A phenylalanine on a strand of the target met side chains from both a helix and a strand of the starting binder. The target was SirA, the sporulation inhibitor of replication protein from Sinobaca, or possibly one domain of it, and the binder was a 73-residue miniprotein. Every complex described here was modeled, so the structures and binding outcomes are predictions rather than measurements.

Target sequence: MEDVKMIEEEHLQTADRYLLTELLVNTMEQDRSFFLEKTMKLGHFYQELFDVLILRIKQDLHDIKLSLKQQDIRLARSDEAYPGFIVYDIYCCGRHERLHLLKLNMKKRISELLRYYLLDDTSFFDIYYAFK

Starting binder sequence: MKLTKEEVIELLEDFDEAMEAVKEAIEKEGKPIYITFVDPNGKEVFAGEISDAEEEFEELKKKLEEYIKEKLQ

Modelled complex:
């Protein structure tokens, strides 16, 4: 008797976190250049803030990448076109599944992740208010 | 986080678009797919495996409606 083994939800969640976090970093690095527009009076300062956030997010991305390695998860972008989706192939423990990421949600999902990094770190605001 | 009326309208439109995309993806895949669906603020509405978009449409719509009730006030 042959069992069909599915990738556990925990592994799918780890892969999803990695892909969203990587997309966030890549998006922020792309957007970073726009802070040097002539109309921005504090553009260099905004870049410095962005760079601090990018560093924090990259540290988490590194940790998630280690978790993928520990769980023996391999990810590859799928070549097949799925209208409305970004699709990745997930390989884990001799199993294969596809992760379908809804395009219409992706900007919203990385924006929420960025809000977490920006607003959920109380040490930033603790330092700020300590000088008032 | 509360949803505005405009965000509720967007969420309802996003749901219909997502379910159409899911239907096509299941047909192409030939098996169930796992998706995550979020509101305009990026908060999860539901996540899970969908086997048949048409059969599961009403159940997922009920989850969406309960989510909206919770977020309106």
């Amino acid at each position: 008797m042959e069992d069909v083994k599915m990738i556990e939800e925990e592994h799918l969640q780890t892969a999803d976190r990695y892909l969203l976090t990587e997309l966030l970093v890549n998006t922020m690095e792309q957007d970073r250049s726009f802070f040097l527009e002539k109309t921005m009076k504090l553009g260099h300062f905004y870049q410095e803030l962005f760079d601090v956030l990018i560093l924090r997010i990259k540290q988490d991305l590194h940790d998630i990448k280690l978790s993928l390695k520990q769980q023996d998860i391999r990810l590859a972008r799928s070549d097949e076109a799925y209208p409305g989706f970004i699709v990745y192939d997930i390989y884990c423990c001799g199993r294969h599944e596809r992760l379908h990421l809804l395009k219409l949600n992706m900007k919203k999902r990385i924006s929420e992740l960025l809000r977490y990094y920006l607003l959920d770190d109380t040490s930033f605001f603790d330092i700020y208010y300590a000088f008032k | 986080m509360k949803l505005t009326k405009e965000e509720v309208i967007e969420l309802l439109e996003d749901f219909d678009e997502a379910m159409e995309a899911v239907k096509e993806a299941i047909e192409k895949e030939g098996k169930p797919i796992y998706i995550t669906f979020v509101d305009p603020n990026g908060k999860e509405v539901f996540a899970g495996e969908i086997s048949d978009a048409e059969e599961e449409f009403e159940e997922l719509k009920k989850k969406l409606e309960e989510y909206i009730k919770e977020k309106l006030q």

That phenylalanine, Phe85, touched the binder's Ala21, Ala25, Ile33 and Ile35. The binder's first helix also lay against the target's Tyr82, Leu102 and Leu104 and formed salt bridges with its Arg98 and Lys108. Each mutant carried swaps in the binder and was compared with the best design so far, initially the starting sequence.

The first mutant combined alanine 21 to valine with valine 38 to histidine and was predicted to impair binding. Val21, in the first helix, touched the target's Phe85 as alanine had. His38, in the first strand, kept the backbone hydrogen bond to the target's Asn105 and added a bond to its Arg109, but the binder's Asn41 lost its backbone bond to the target's Arg115. That loss may have outweighed the gain.

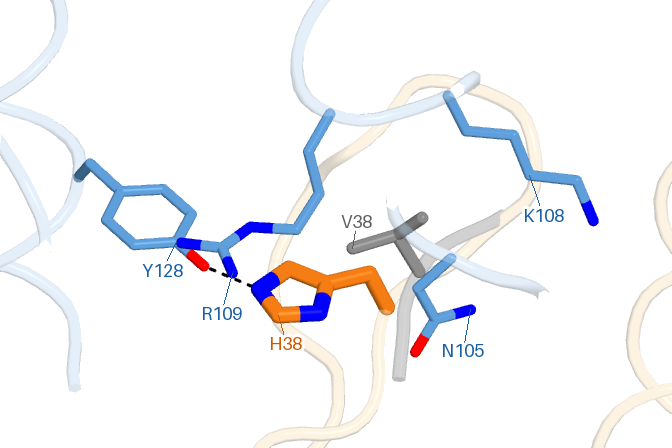
Valine 38 to histidine near the target's Asn105 and Arg109, with the old side chain in gray, the new one in orange and target residues in blue. In every panel, a dashed line is a polar contact in that particular model; the text goes by what most predictions agree on, which may be fewer bonds.

Glutamate 29 to aspartate, together with aspartate 39 to asparagine, was expected to give a far weaker binder. The complex could not be modeled reliably. Glu29, in the first helix, had hydrogen-bonded to the target's Tyr82 and paired with its Arg98, and the shorter aspartate may not have reached them. Asp39 had only grazed the target's Lys108, though losing its charge could also have mattered.

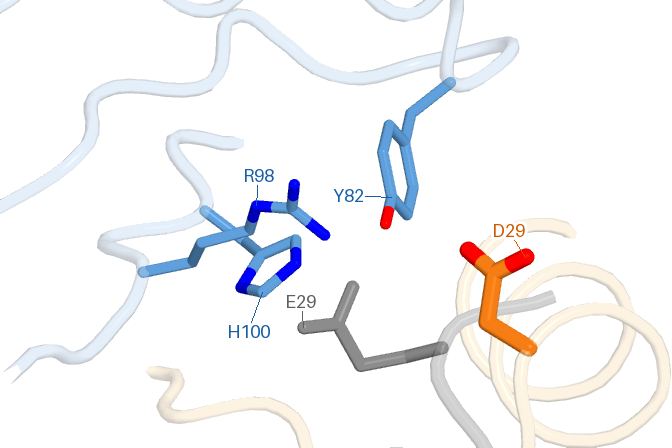
Glutamate 29 to aspartate, overlaid on the earlier design's pose, near the target's Tyr82 and Arg98.

Valine 22 to tryptophan with valine 38 to threonine was predicted to impair binding severely, leaving no dependable binding position. Val22 had scarcely reached the target's Phe85, while Val38 had rested against its Asn105 and Arg109. Either a bulky ring in the helix or a polar group on the strand could have been responsible.

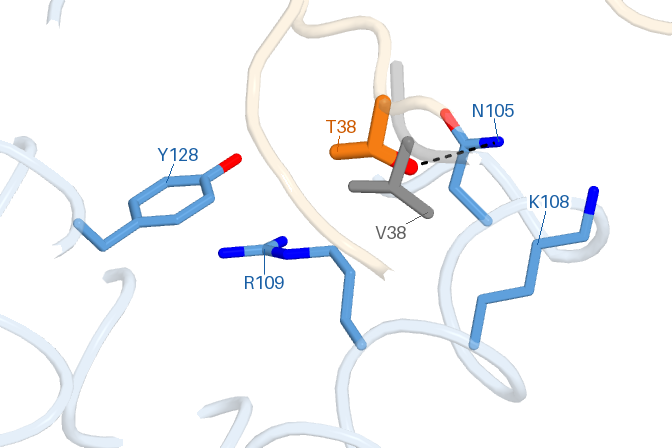
Valine 38 to threonine beside the target's Asn105 and Arg109.

On its own, glutamate 29 to leucine made for a far weaker expected binder, again without a reliable complex. Leucine can neither hydrogen-bond to the target's Tyr82 nor balance the charge of its Arg98. With the aspartate result, this suggested a need for both glutamate's charge and its reach.

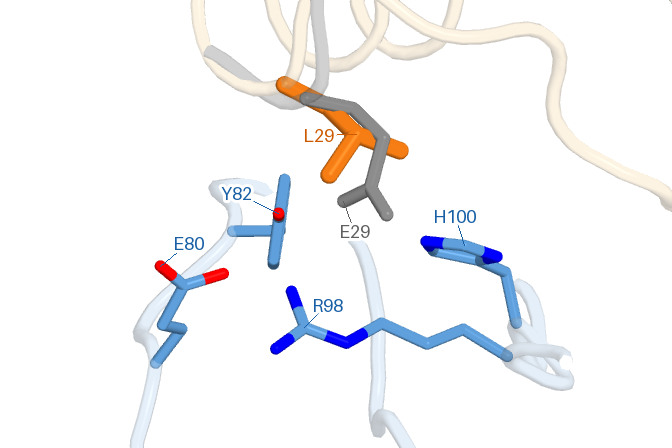
Leucine in place of glutamate 29, near the target's Tyr82 and Arg98.

Alanine 21 to leucine and lysine 43 to histidine were together predicted to improve binding. Leu21 extended the contact with the target's Phe85 to Gly84, plausibly burying more surface than alanine or valine. His43, in a loop, traded a salt bridge with the target's Glu112 for a hydrogen bond. The binder's Tyr34 also settled against the target's Glu9 and Leu12, and its Lys31 paired with the target's Glu97. Neither swap could be credited alone, and both were carried forward in the new best design so far.

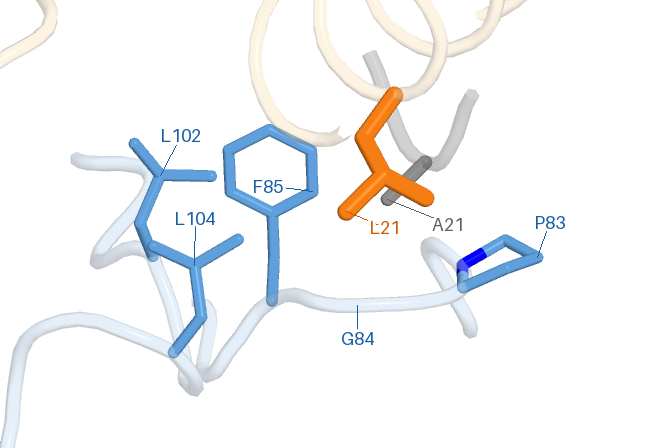
Alanine 21 to leucine beside the target's Gly84 and Phe85.

A mutant with isoleucine 35 to tyrosine and phenylalanine 37 to tryptophan was expected to be a much weaker binder and could not be placed with confidence. On the binder's first strand, Ile35 had contacted the target's Phe85, and Phe37 had brushed its Leu102, Leu104 and Asn105. The larger rings may have crowded this face.

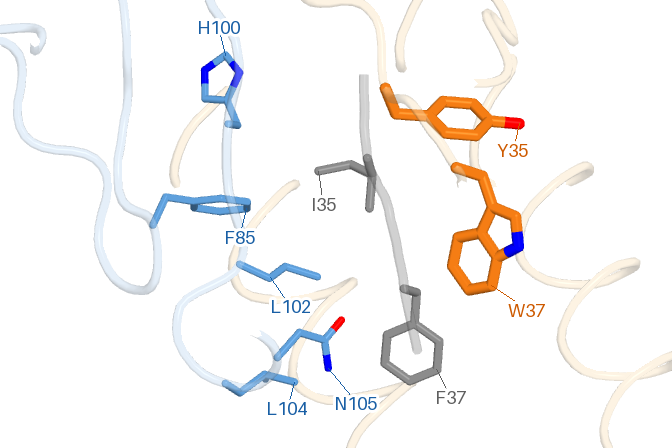
Isoleucine 35 to tyrosine and phenylalanine 37 to tryptophan, overlaid on the earlier design's pose, near the target's Phe85 and Leu102.

Valine 38 to isoleucine was predicted to impair binding sharply. Ile38 still touched the target's Asn105 and Arg109 and now reached Lys108, but it lost the backbone bond to Asn105 and the contact with Tyr128. Despite some gains elsewhere, the binder's salt bridges to the target's Glu80 and Glu97 also disappeared. One extra carbon had apparently shifted the fit across the interface.

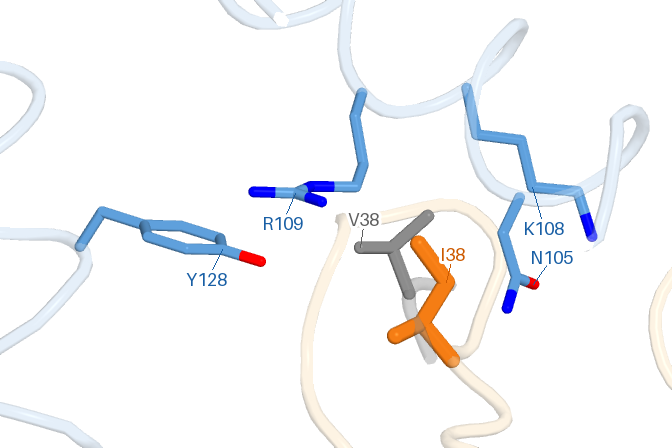
Valine 38 to isoleucine among the target's Asn105, Lys108, Arg109 and Tyr128.

Phenylalanine 37 to tryptophan, paired with glycine 42 to aspartate, also gave a far weaker expected binder, with no trustworthy arrangement on the target. Gly42 had made a backbone hydrogen bond to the target's Tyr128, and its loop may have depended on glycine's flexibility. Tryptophan 37 was again a suspect but was not tested alone.

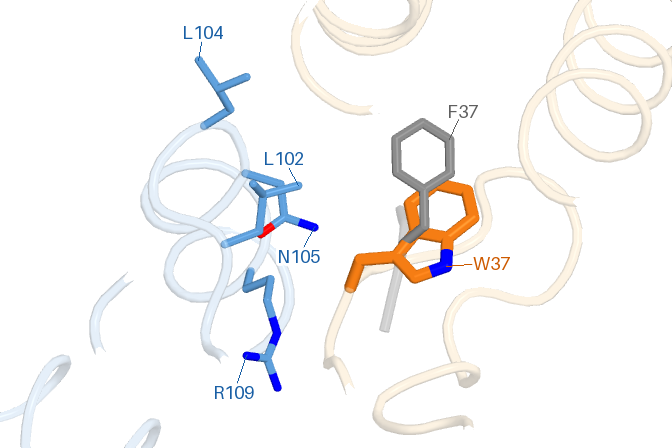
Phenylalanine 37 to tryptophan near the target's Leu102, Leu104 and Asn105.

Alanine 18 to tryptophan was predicted to impair binding greatly, and no convincing complex emerged. The methyl group of Ala18 had sat directly against the target's Leu102, which probably left no room for an indole ring.

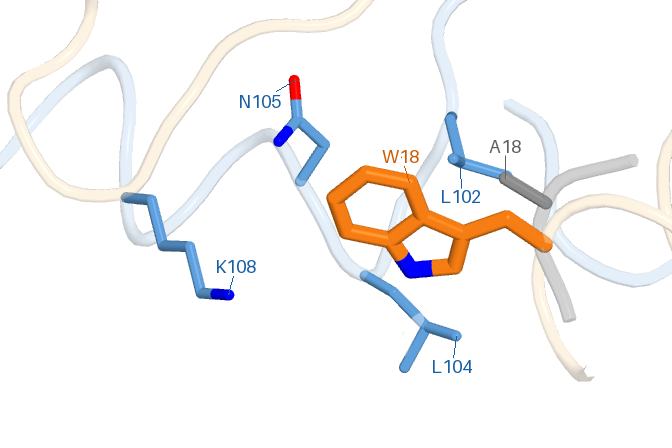
Tryptophan replacing alanine 18, near the target's Leu102 and Leu104.

Glutamate 49 to arginine was predicted to improve binding greatly. On the binder's second strand, Glu49 had touched only the target's Lys5. Arg49 lay against the target's Met6, hydrogen-bonded to the backbone of Ile7 and formed a salt bridge with Glu97, displacing the binder's Lys31 from that role. The binder's Tyr34 gained a bond to the target's Gln13, although contacts with the target's Tyr128 were lost. A long, positive side chain able to donate hydrogen bonds appeared to suit this patch, and the swap joined Leu21 and His43 in the best design so far.

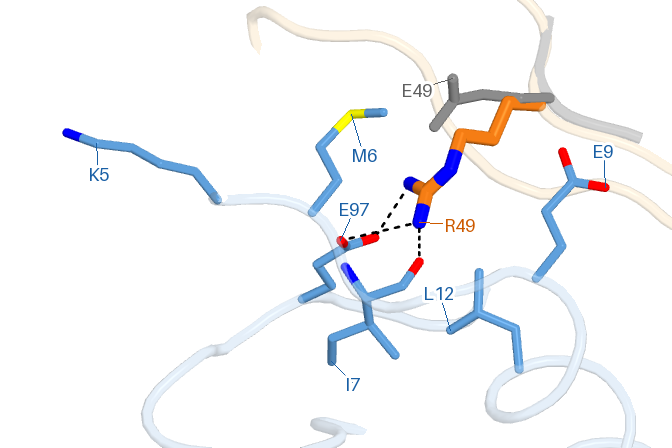
Glutamate 49 to arginine among the target's Met6, Ile7 and Glu97.

Predicted binding was essentially unchanged by alanine 47 to serine. Neither side chain at this second-strand position made lasting contact with the target, and the swap was not kept.

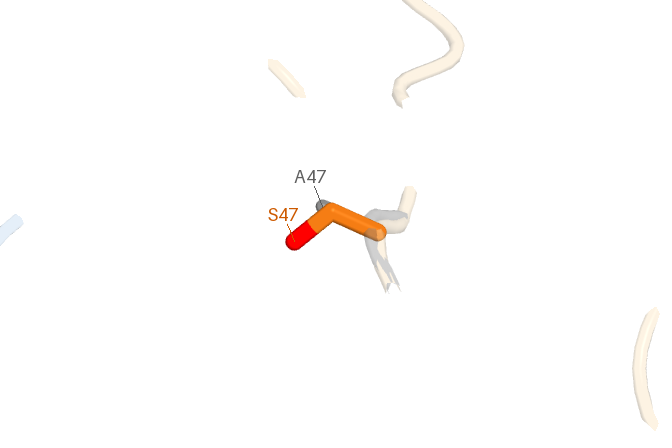
Alanine 47 to serine, with no target residue close enough to be drawn.

Aspartate 14 to tyrosine with isoleucine 33 to glutamine was expected to yield a far weaker binder, whose position on the target was uncertain. Asp14 had touched the target's Leu104 and paired with its Lys108, while Ile33 had rested on its His100. The mutant gave up both an acidic partner for the lysine and a nonpolar strand contact, and either loss could have mattered.

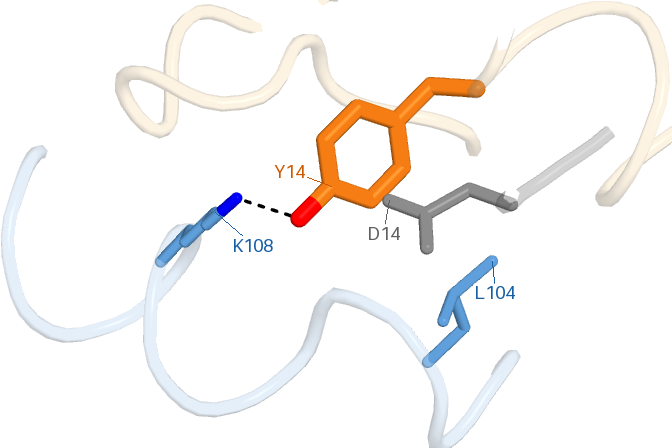
Aspartate 14 to tyrosine beside the target's Leu104 and Lys108.

Alanine 25 to leucine plus tyrosine 34 to phenylalanine was predicted to impair binding. Phe34 stayed against the target's Glu9 and Leu12 but lacked the hydroxyl to bond with Gln13. Leu25 kept the helix's contacts with the target's Tyr82 and Phe85 and reached His100, which the binder's Ile33 no longer touched. The binder's Glu29 also came near the like-charged Glu80 of the target. Crowding, repulsion or the missing bond could each have contributed.

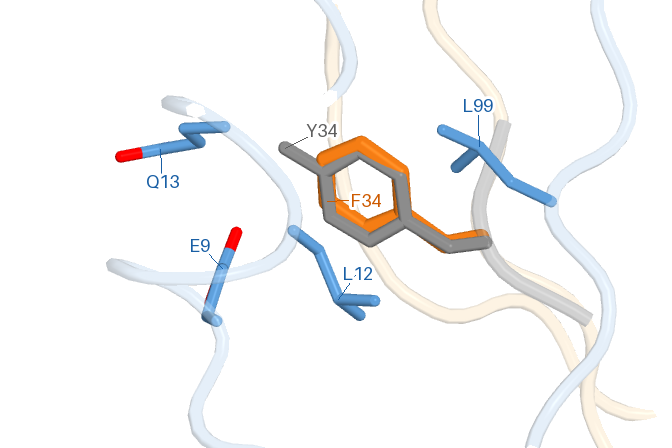
Tyrosine 34 to phenylalanine near the target's Glu9, Leu12 and Gln13.

Glutamate 17 to glutamine with leucine 21 to phenylalanine left predicted binding about the same. Gln17 touched the target's Leu104 as glutamate had, and Phe21 added the target's Pro83 and Leu104 to leucine's contacts. Position 21 seemed to have room for a ring, but the pair brought no net gain and was not retained.

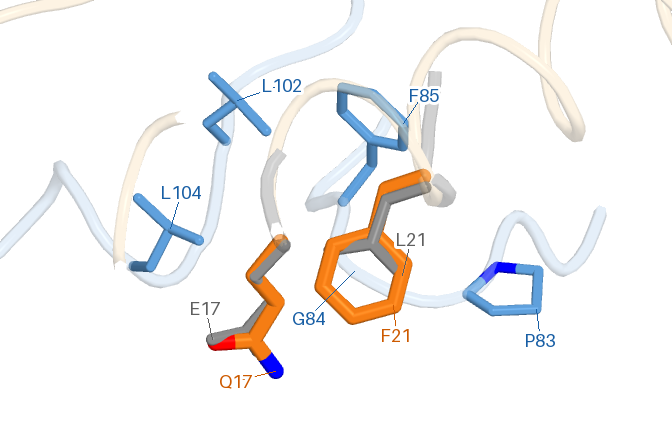
Leucine 21 to phenylalanine and glutamate 17 to glutamine near the target's Pro83, Phe85 and Leu104.

Lysine 31 to arginine likewise made no appreciable difference to predicted binding. Lysine in this loop had only skimmed the target's His96 and Glu97, whereas arginine bonded to the His96 backbone and lay against Glu97. These contacts may have added little because the binder's Arg49 already engaged that glutamate, and Lys31 stayed.

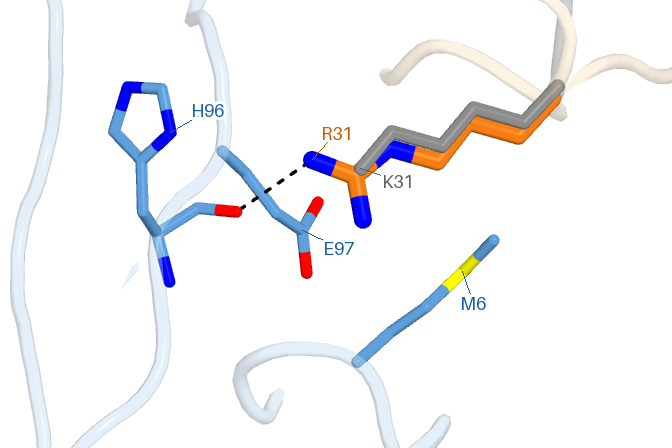
Lysine 31 to arginine beside the target's His96 and Glu97.

With valine 38 to tyrosine and glycine 42 to tyrosine, the design was expected to be a much weaker binder. Tyr38 kept the backbone bond to the target's Asn105 but no longer nestled against it. Tyr42 reached the target's Leu20, Arg109 and Glu112, where glycine had made little contact. However, the binder's Tyr34 and His43 lost their hydrogen bonds to the target's Gln13 and Glu112, and its Thr36 left the target's Arg109, suggesting that the added bulk unseated neighboring residues.

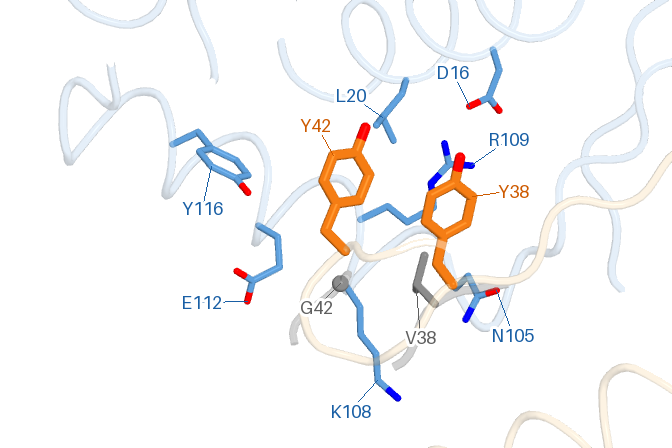
Valine 38 and glycine 42, each changed to tyrosine, near the target's Leu20, Asn105, Arg109 and Glu112.

Alanine 25 to histidine with tyrosine 34 to histidine was predicted to impair binding strongly. His25 added a hydrogen bond to the target's His100. His34 bonded to the target's Glu9 rather than Gln13 and made a backbone bond with its His100. Meanwhile the binder's Lys28 lost the target's Glu80 and Tyr82, and its Ile33 replaced its Ile35 against the target's Phe85. The new bonds apparently did not compensate for this rearrangement.

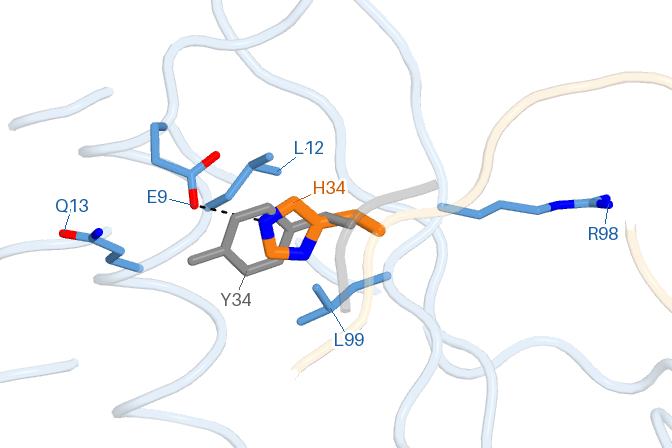
Tyrosine 34 to histidine near the target's Glu9, Leu12 and Gln13.

Aspartate 14 to asparagine and tyrosine 34 to proline produced a far weaker expected binder with no reliably modeled complex. Neutral asparagine could not keep the salt bridge to the target's Lys108. Proline removed the ring that had met the target's Glu9, Leu12 and Gln13 and, lacking a backbone amide hydrogen, may have distorted the strand.

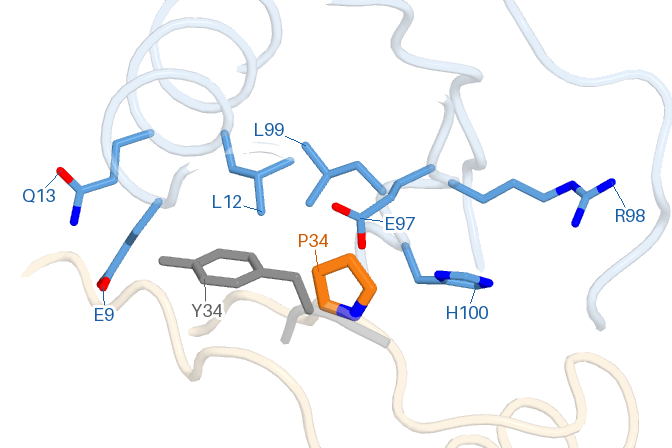
Tyrosine 34 to proline near the target's Glu9, Leu12 and His100.

The best design overall carried alanine 21 to leucine, lysine 43 to histidine and glutamate 49 to arginine. It was expected to be a far stronger binder than the starting design, and its interface was modeled with confidence.

Final binder sequence: MKLTKEEVIELLEDFDEAMELVKEAIEKEGKPIYITFVDPNGHEVFAGRISDAEEEFEELKKKLEEYIKEKLQ

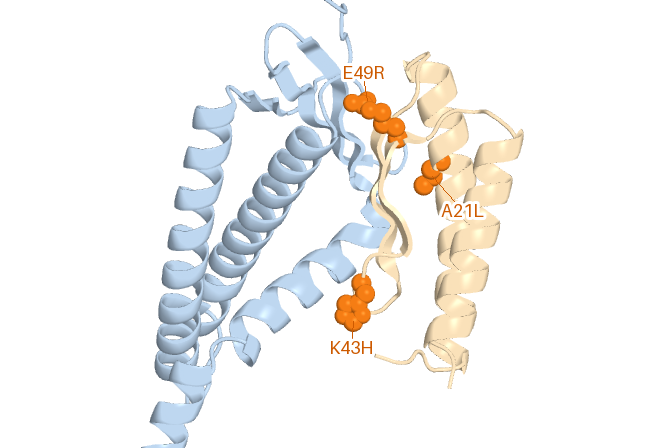
The whole final complex, with the target in pale blue, the binder in pale orange and side chains that differ from the start as orange spheres.

The predictions favored a close-fitting nonpolar center flanked by matched charges. Against the target's Phe85, Tyr82, His100 and Leu102, the preferred binder had leucine at 21, isoleucines at 33 and 35, and small alanines at 18 and 25. Around this center, the clearest preferences were arginine at 49 for the target's Glu97 and Ile7 backbone, glutamate at 29 for its Tyr82 and Arg98, and valine at 38 against its Asn105 and Arg109. Paired swaps gave less certain support to aspartate at 14 for the target's Lys108, tyrosine at 34 for its Gln13 and histidine at 43 for its Glu112. The predictions argued against tryptophan at 18, removing the charge at 29 and even slight enlargement at 38, and more tentatively against added bulk at 22, 25, 35, 37 and 42 or proline in the first strand.